# Design review of a minibinder against a Bradyrhizobium elkanii DUF3850 protein

The target was the DUF3850 domain-containing protein from Bradyrhizobium elkanii.

Target sequence: MTEHVLKCWPVYFDALASGMKNFEVRKDDRGFQKGDTLLLQRTRPNDLYRVETDYHGKVCHELRFAINWILTGGQFGIEPGYVVLALHRLAMPAVVSSSPKPFVKDQAHRERIEKGE

Starting binder sequence: SKRIDEIIRRMAESEELIERVVSERGLEKAAKSGNPKAKLEELKEFARAIGATRFVELLEQLEEAIEEEQ

The predicted pose of the binder on its target:
Amino acid sequence: MTEHVLKCWPVYFDALASGMKNFEVRKDDRGFQKGDTLLLQRTRPNDLYRVETDYHGKVCHELRFAINWILTGGQFGIEPGYVVLALHRLAMPAVVSSSPKPFVKDQAHRERIEKGE
Amino acid sequence: SKRIDEIIRRMAESEELIERVVSERGLEKAAKSGNPKAKLEELKEFARAIGATRFVELLEQLEEAIEEEQ
């Protein structure tokens, strides 16, 4: 069981935060498995490559999910090498601070698959 | 088949967000594959996991239409 720390652009993060969306399309570069968790860190509206922080420099917008189910790409019109992760919202722990993962820069592909909200 | 094509078209017109990930062409290929039941069951399990109830209902109708044509 692994926790994956990932950046999430504001439009997708806010949709997940509201509960309107409960899945994520991601390149399967981490070996996602059922029962793993995602810690999503919202990026800045004016700098999608940087995690949003407060004036103390602390990450201030995070969401945590369990991966309940995985639909593998290469079928149903989903790009090979990608997965669709069914997500269940978890409570945030009282102390959560982790290093941001390397940025993933496939916005155009992600928007084409999910279509932004 | 006309019924299969109609059901797939209705899935593409659904308002659920999962339809933006799954394509009409991809559903057609799954329906005409060597084992459409297995492929559609995989998609149903995912749709259930995200609570896409309308999409599950349409997938069940598609399965029935495929079985009737065999």

All structures and changes in binding described here were predicted by computation, and none was checked by measurement.

Candidate 1. With the starting design as the parent, V22I and P36A together raised predicted affinity for the target. Binder Val22, in a loop, had rested against target Phe76. The longer isoleucine kept that contact and also reached target Ile78, plausibly covering more nonpolar surface. Binder position 36, in helix 3, made no lasting target contact as either proline or alanine. Neither substitution was tried alone, so the gain could not be assigned to one of them. Both were carried forward in the new parent.

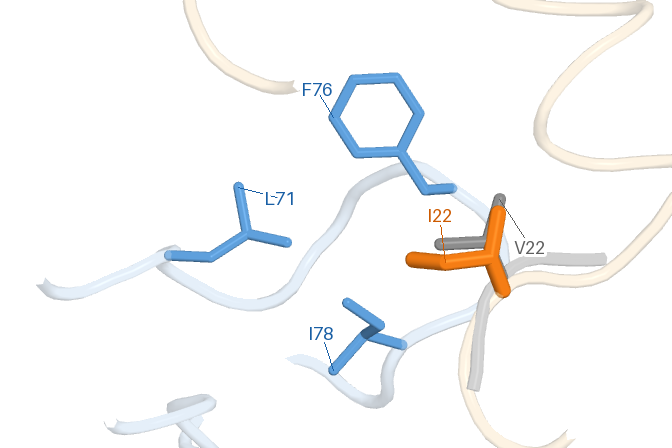
V22I beside target Leu71, Phe76 and Ile78, with the old side chain in gray, the new one in orange and target residues in blue. Throughout, dashed lines are the polar contacts of just the one model drawn; the text goes by what most predictions agree on, which may be fewer bonds.

Candidate 2. Following E28R, the modelled complex showed essentially unchanged binding. Binder position 28, in helix 2, did not engage the target with either charge. Elsewhere, binder Val21 picked up target Val84 and binder Leu27 picked up target Phe76, while binder Leu17 lost target Lys21 and binder Phe46 lost target Leu85. These shifts brought no net benefit, and the parent was kept.

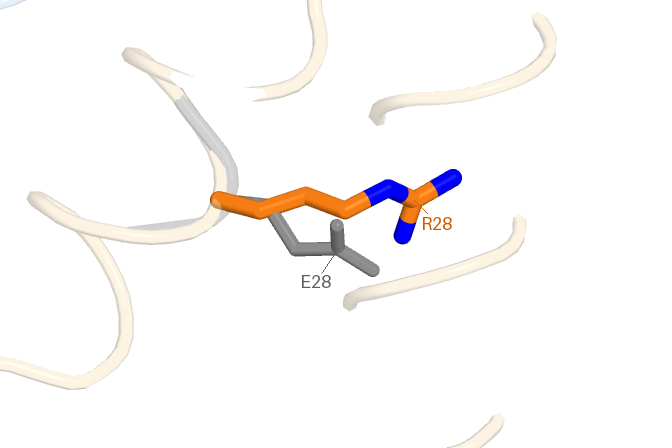
E28R on the binder, with no target residue near enough to be drawn.

Candidate 3. When I50M was compared with the parent, the computed outcome was negative for binding. Binder Ile50, in helix 3, made a backbone hydrogen bond to target Asn22 and lay against target Asn22, Phe23 and Ala86. Methionine preserved all of this, so the contacts did not explain the loss. A compact, branched side chain may have fitted the site better than a long, flexible one. Ile50 was retained.

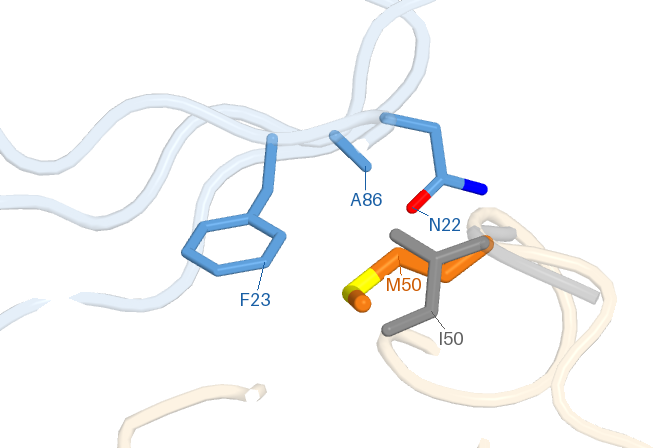
I50M with target Asn22, Phe23 and Ala86.

Candidate 4. Carrying A30V and G51N, the predicted complex appeared about as stable as the parent. Binder position 30, in helix 2, met target Phe76 as either alanine or valine. The binder's new loop residue Asn51 only grazed target Asn22, and binder Lys39 gained a hydrogen bond to target Gln75. The added polar contacts gave no evident advantage, and neither substitution was kept.

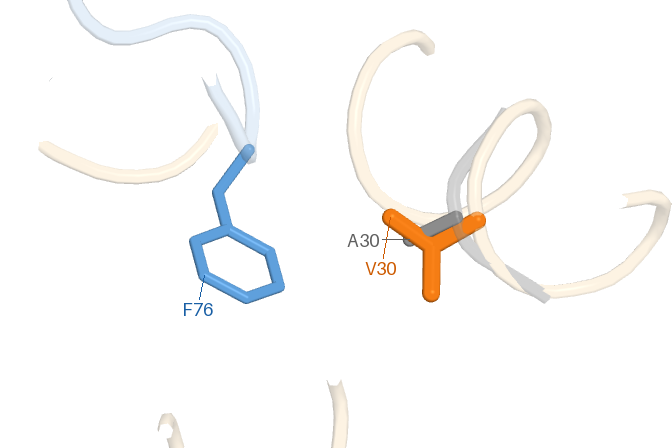
A30V next to target Phe76, with the old binder laid onto the new pose.

Candidate 5. With F46V made, recognition of the target was predicted to deteriorate sharply. From helix 3, binder Phe46 had spanned target Trp69, Leu71, Val84, Leu85 and Ala86, a nonpolar patch on the strands. The valine variant could not be placed reliably on the target. Valine was probably too short to cover the surface that the aromatic ring had buried, which suggested an anchoring role for Phe46. The parent stood.

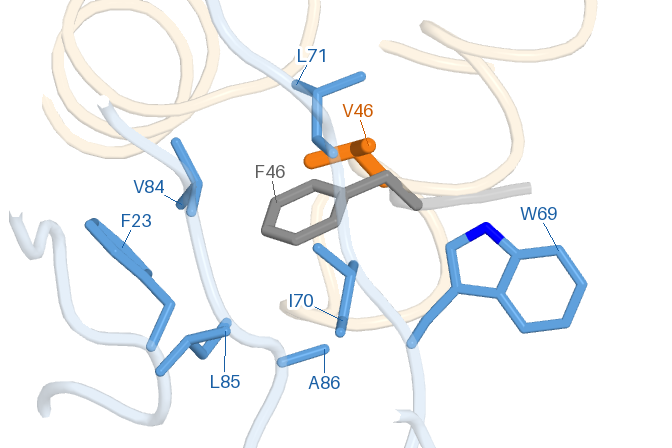
F46V among target Phe23, Trp69, Leu71, Val84, Leu85 and Ala86, with the variant laid onto the earlier design's pose.

Candidate 6. With the parent as the baseline, E45Q left predicted affinity about level. Binder Glu45, in helix 3, leaned on target Trp69, and glutamine did the same. The two side chains are similar in size and shape, so the negative charge itself seemed to matter little beside this ring. The substitution was not adopted.

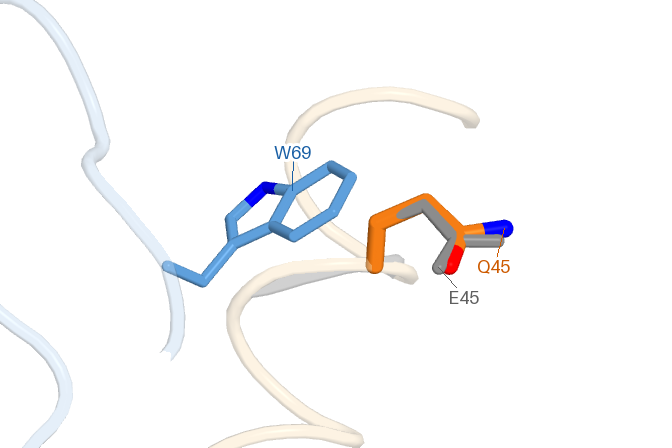
E45Q beside target Trp69, with the old binder laid onto the new pose.

Candidate 7. Following E15H, the complex showed improved binding in the prediction. Binder position 15 lay in a loop and had no persistent contact with the target before or after, leaving the gain unexplained at the interface. An indirect effect on loop shape or overall charge was possible. E15H joined V22I and P36A in the parent.

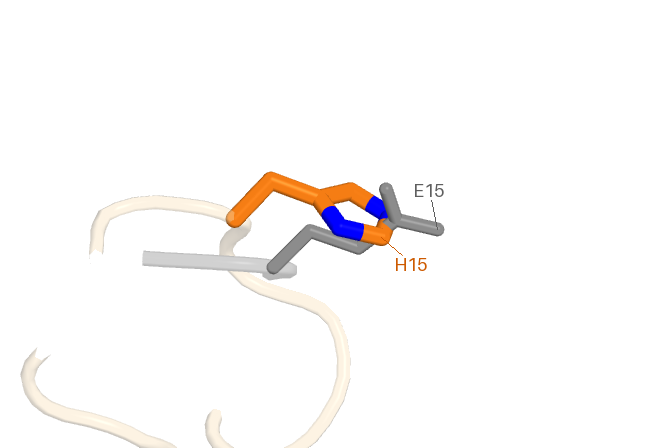
E15H on the binder, with no target residue close enough to show.

Candidate 8. For G26I against the parent, the computed outcome was strongly negative for binding. Binder Gly26, in helix 2, had lightly brushed target Phe76 and Gly77, and with isoleucine there no dependable bound arrangement emerged. Glycine has only a hydrogen for a side chain, so its likely role was to let the helix approach this target loop closely. A branched side chain could have blocked that approach. Gly26 was kept.

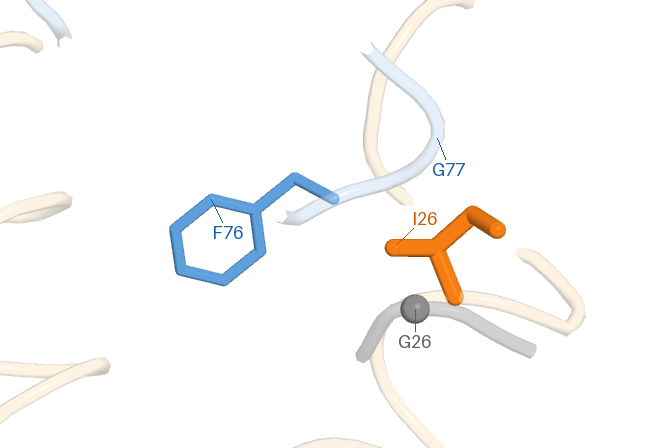
G26I with target Phe76 and Gly77.

Candidate 9. Carrying K39Q, the modelled complex appeared about as stable as the parent. Binder Lys39, in helix 3, lay along target Phe76. Glutamine held that contact and added a hydrogen bond to target Gln75, while binder Leu27 also came against target Phe76. The new bond may have done little more than replace bonds to water. Lys39 stayed.

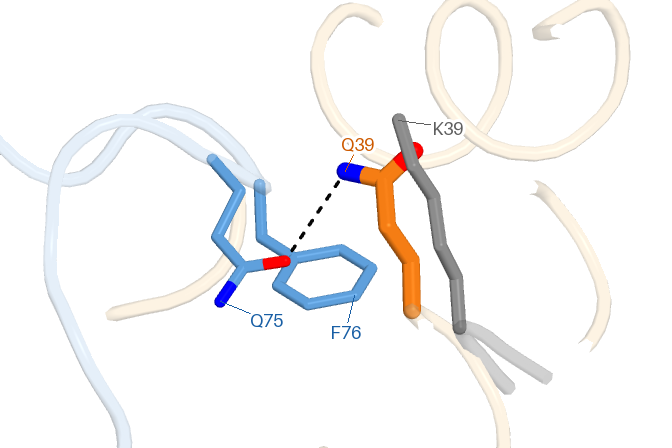
K39Q beside target Gln75 and Phe76.

Candidate 10. Once G26Y was made, recognition of the target was expected to deteriorate severely. Tyrosine put a large ring where binder Gly26 had skimmed target Phe76 and Gly77, and the binder's placement became uncertain. An aliphatic and an aromatic replacement had now fared alike, supporting the inference that this position lacked room for bulk. The substitution was dropped.

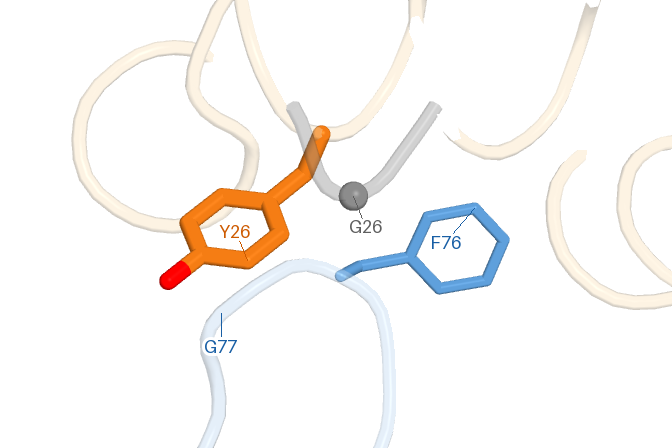
G26Y with target Phe76 and Gly77.

Candidate 11. Relative to the parent, E42K kept predicted affinity near baseline. Binder Glu42, in helix 3, had contacted target Leu71 and formed a hydrogen bond with target Gln75. Lysine gave up both and made only glancing contact with target Trp69. Neither those interactions nor the negative charge therefore seemed essential. The parent was unchanged.

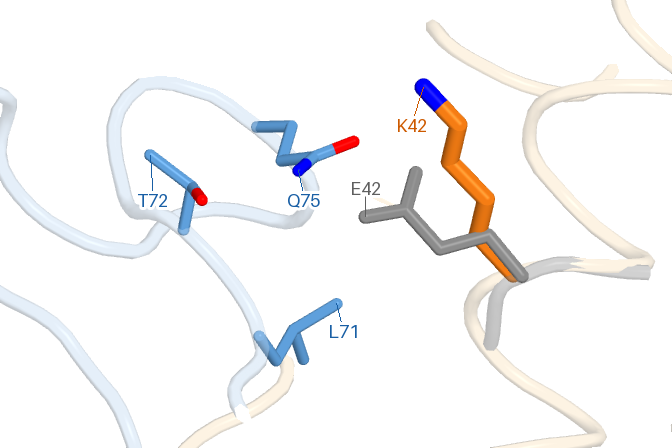
E42K near target Leu71, Thr72 and Gln75.

Candidate 12. Following L17G, the complex showed much the same computed binding. Binder Leu17, in a loop, had rested on target Lys21 and Phe23, whereas glycine kept only a faint contact with Phe23. Since the whole side chain could be removed without clear cost, it probably contributed little while its neighbours were intact. Leu17 remained in the parent.

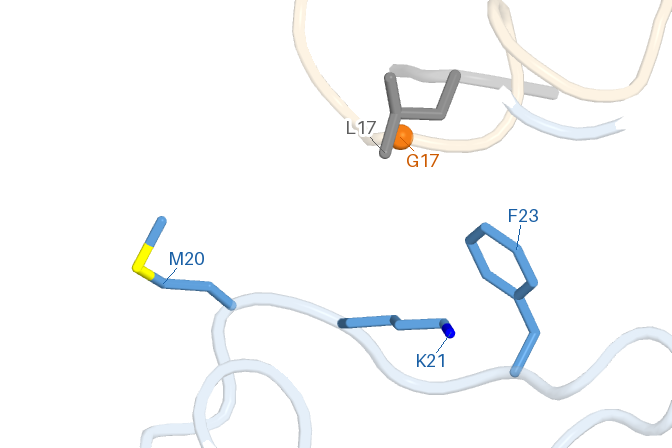
L17G with target Met20, Lys21 and Phe23.

Candidate 13. Set against the parent, E42W gave a negative computed outcome for binding. Tryptophan maintained the contact that binder Glu42 had made with target Leu71 but lost the hydrogen bond to target Gln75, and binder Leu43 now also met target Leu71. Lysine had lost the same bond without penalty, so the bulk of the rigid ring was the likelier cause. Glu42 was retained.

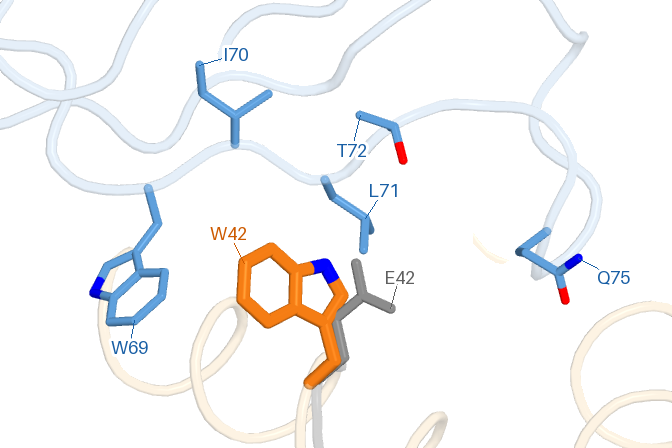
E42W among target Trp69, Ile70, Leu71, Thr72 and Gln75.

Candidate 14. Carrying L43F, the predicted complex appeared less stable than the parent. Binder Leu43, in helix 3, sat against target Phe76, and phenylalanine extended the contact to target Leu71. Touching more of the target did not help here, perhaps because the ring fitted awkwardly among the side chains gathered around target Phe76. The substitution was not kept.

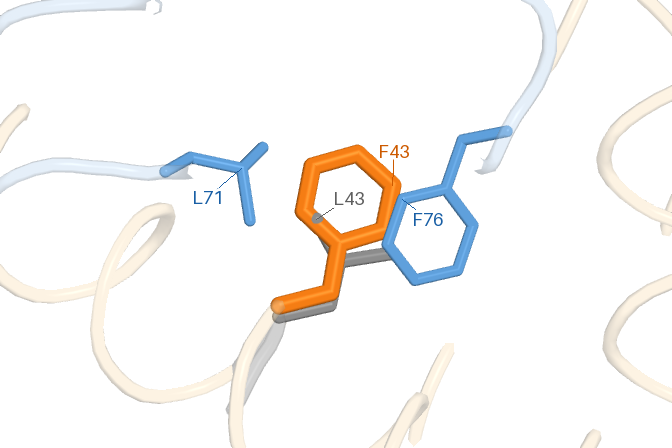
L43F beside target Leu71 and Phe76.

Candidate 15. With L43M in place, recognition of the target was predicted to deteriorate. Like phenylalanine, methionine reached target Leu71 as well as Phe76. Around target Phe76, binder Leu27 moved into contact and binder Lys39 dropped out. Both a rigid and a flexible hydrophobic replacement had now lost ground, suggesting that the site preferred leucine's shorter, branched shape. Leu43 stayed.

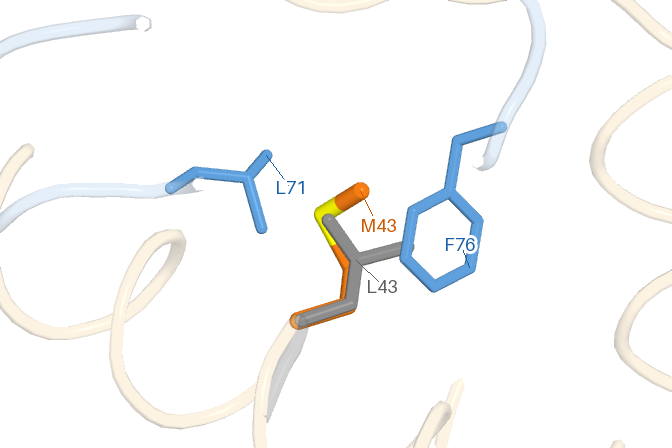
L43M with target Leu71 and Phe76, with the old binder laid onto the new pose.

Candidate 16. With the parent as the baseline, V21I and K39V together greatly lowered predicted affinity. In the parent, binder loop residue Val21 nestled against target Phe23, Val25 and Ile78, and binder Lys39 flanked target Phe76. The variant yielded no trustworthy complex from which to read new contacts. Isoleucine may have crowded its site, or valine may have lacked lysine's reach and suited the helix less well, but the effects could not be separated. Both were discarded.

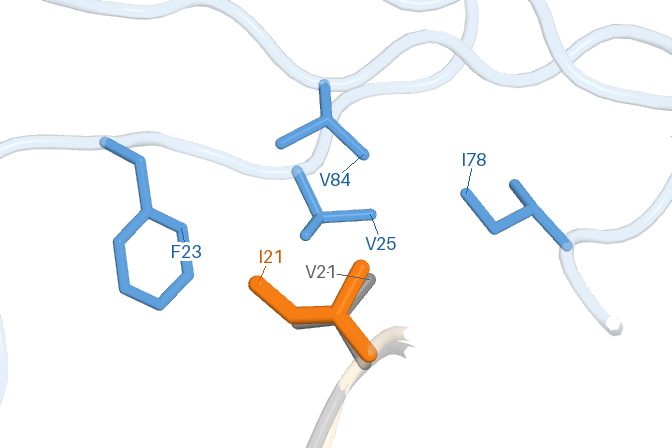
V21I among target Phe23, Val25, Ile78 and Val84.

Candidate 17. Following E45V, the modelled complex showed improved binding. Binder position 45 contacted target Trp69 both before and after, so the difference probably lay in the character of that contact. Glutamine had removed the charge without benefit, which suggested that valine helped by presenting a compact, nonpolar surface to the indole ring. E45V was carried forward alongside E15H, V22I and P36A.

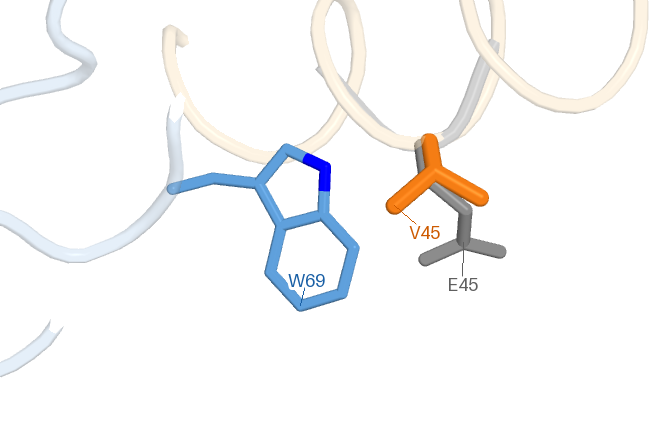
E45V beside target Trp69.

Candidate 18. For S23F with E42Y, the computed outcome was strongly negative for binding relative to the parent. Binder Ser23, in a loop, had shared a backbone-to-backbone hydrogen bond with target Phe76, while binder Glu42 had engaged target Leu71 and Gln75. No reliable binding geometry was found for the variant. A backbone bond does not require serine, but a large ring could have displaced the loop that made it. Tyrosine may also have repeated the trouble seen with tryptophan at position 42. Neither substitution was isolated, and neither was kept.

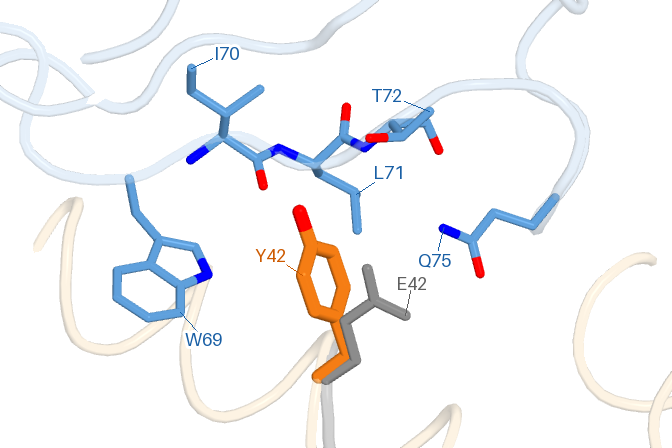
E42Y near target Trp69, Ile70, Leu71, Thr72 and Gln75, with the variant laid onto the earlier design's pose.

Candidate 19. Carrying L17G and V21I, the predicted complex appeared less stable than the parent. Binder Gly17 again lost target Lys21 and scarcely reached target Phe23. Binder Ile21 kept target Phe23 and Val25 but exchanged Ile78 for Val84, and binder Ile18 came away from target Phe23. L17G alone had been neutral in an earlier parent, so the loss pointed to V21I or to the combination, perhaps through looser coverage of target Phe23. The parent was kept.

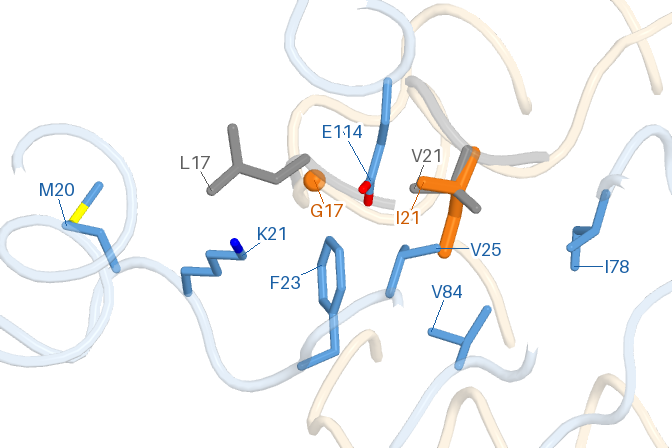
V21I and L17G with target Met20, Lys21, Phe23, Val25, Ile78, Val84 and Glu114.

The best design overall was candidate 17, which carried E15H, V22I, P36A and E45V. It was predicted to bind far better than the starting design, and its interface was modelled with confidence.

Final binder sequence: SKRIDEIIRRMAESHELIERVISERGLEKAAKSGNAKAKLEELKVFARAIGATRFVELLEQLEEAIEEEQ

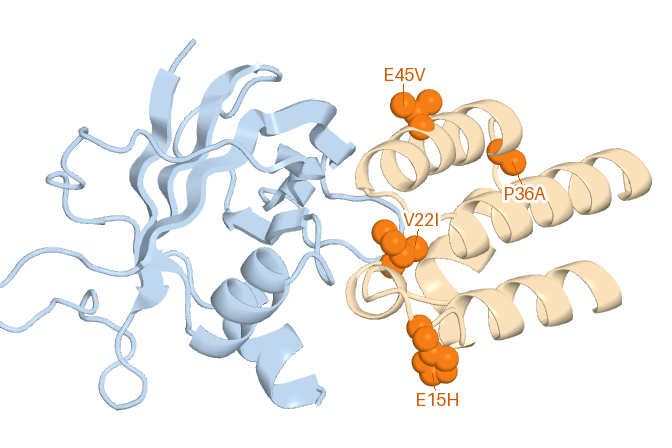
The whole final complex, with the target in pale blue, the binder in pale orange and the side chains that differ from the start as orange spheres.

The predictions favored a binder that covered the target's nonpolar strand surface and the loop around target Phe76 with closely fitted hydrophobic side chains. On the strands, binder Phe46 appeared to anchor the interface across target Trp69, Leu71 and Val84 to Ala86. Nearby, valine was preferred to glutamate or glutamine at binder position 45, facing target Trp69. Isoleucine was preferred to methionine at binder position 50, facing target Asn22, Phe23 and Ala86.

Around target Phe76, the favored arrangement had binder Leu43, a glycine at position 26 and the backbone hydrogen bond from binder Ser23. Binder Ile22 bridged target Phe76 and Ile78, and binder Val21 linked target Ile78 with Phe23 and Val25, although changes at these two binder positions were only tested alongside others. Away from the interface, the predictions supported keeping binder His15, and Ala36 as the companion of Ile22. Binder positions 17, 28, 30, 39 and 51 each tolerated a replacement without gain, as did position 42 with lysine.

The predictions disfavored shrinking binder Phe46, adding bulk at position 26, placing a large aromatic at position 42, and replacing Leu43 with phenylalanine or methionine. Both pairs containing V21I and the pair containing S23F also lost ground. New hydrogen bonds to target Gln75 brought no predicted benefit, and extra contacts sometimes accompanied a loss, so the fit of the nonpolar side chains seemed a better guide than how much of the target they touched.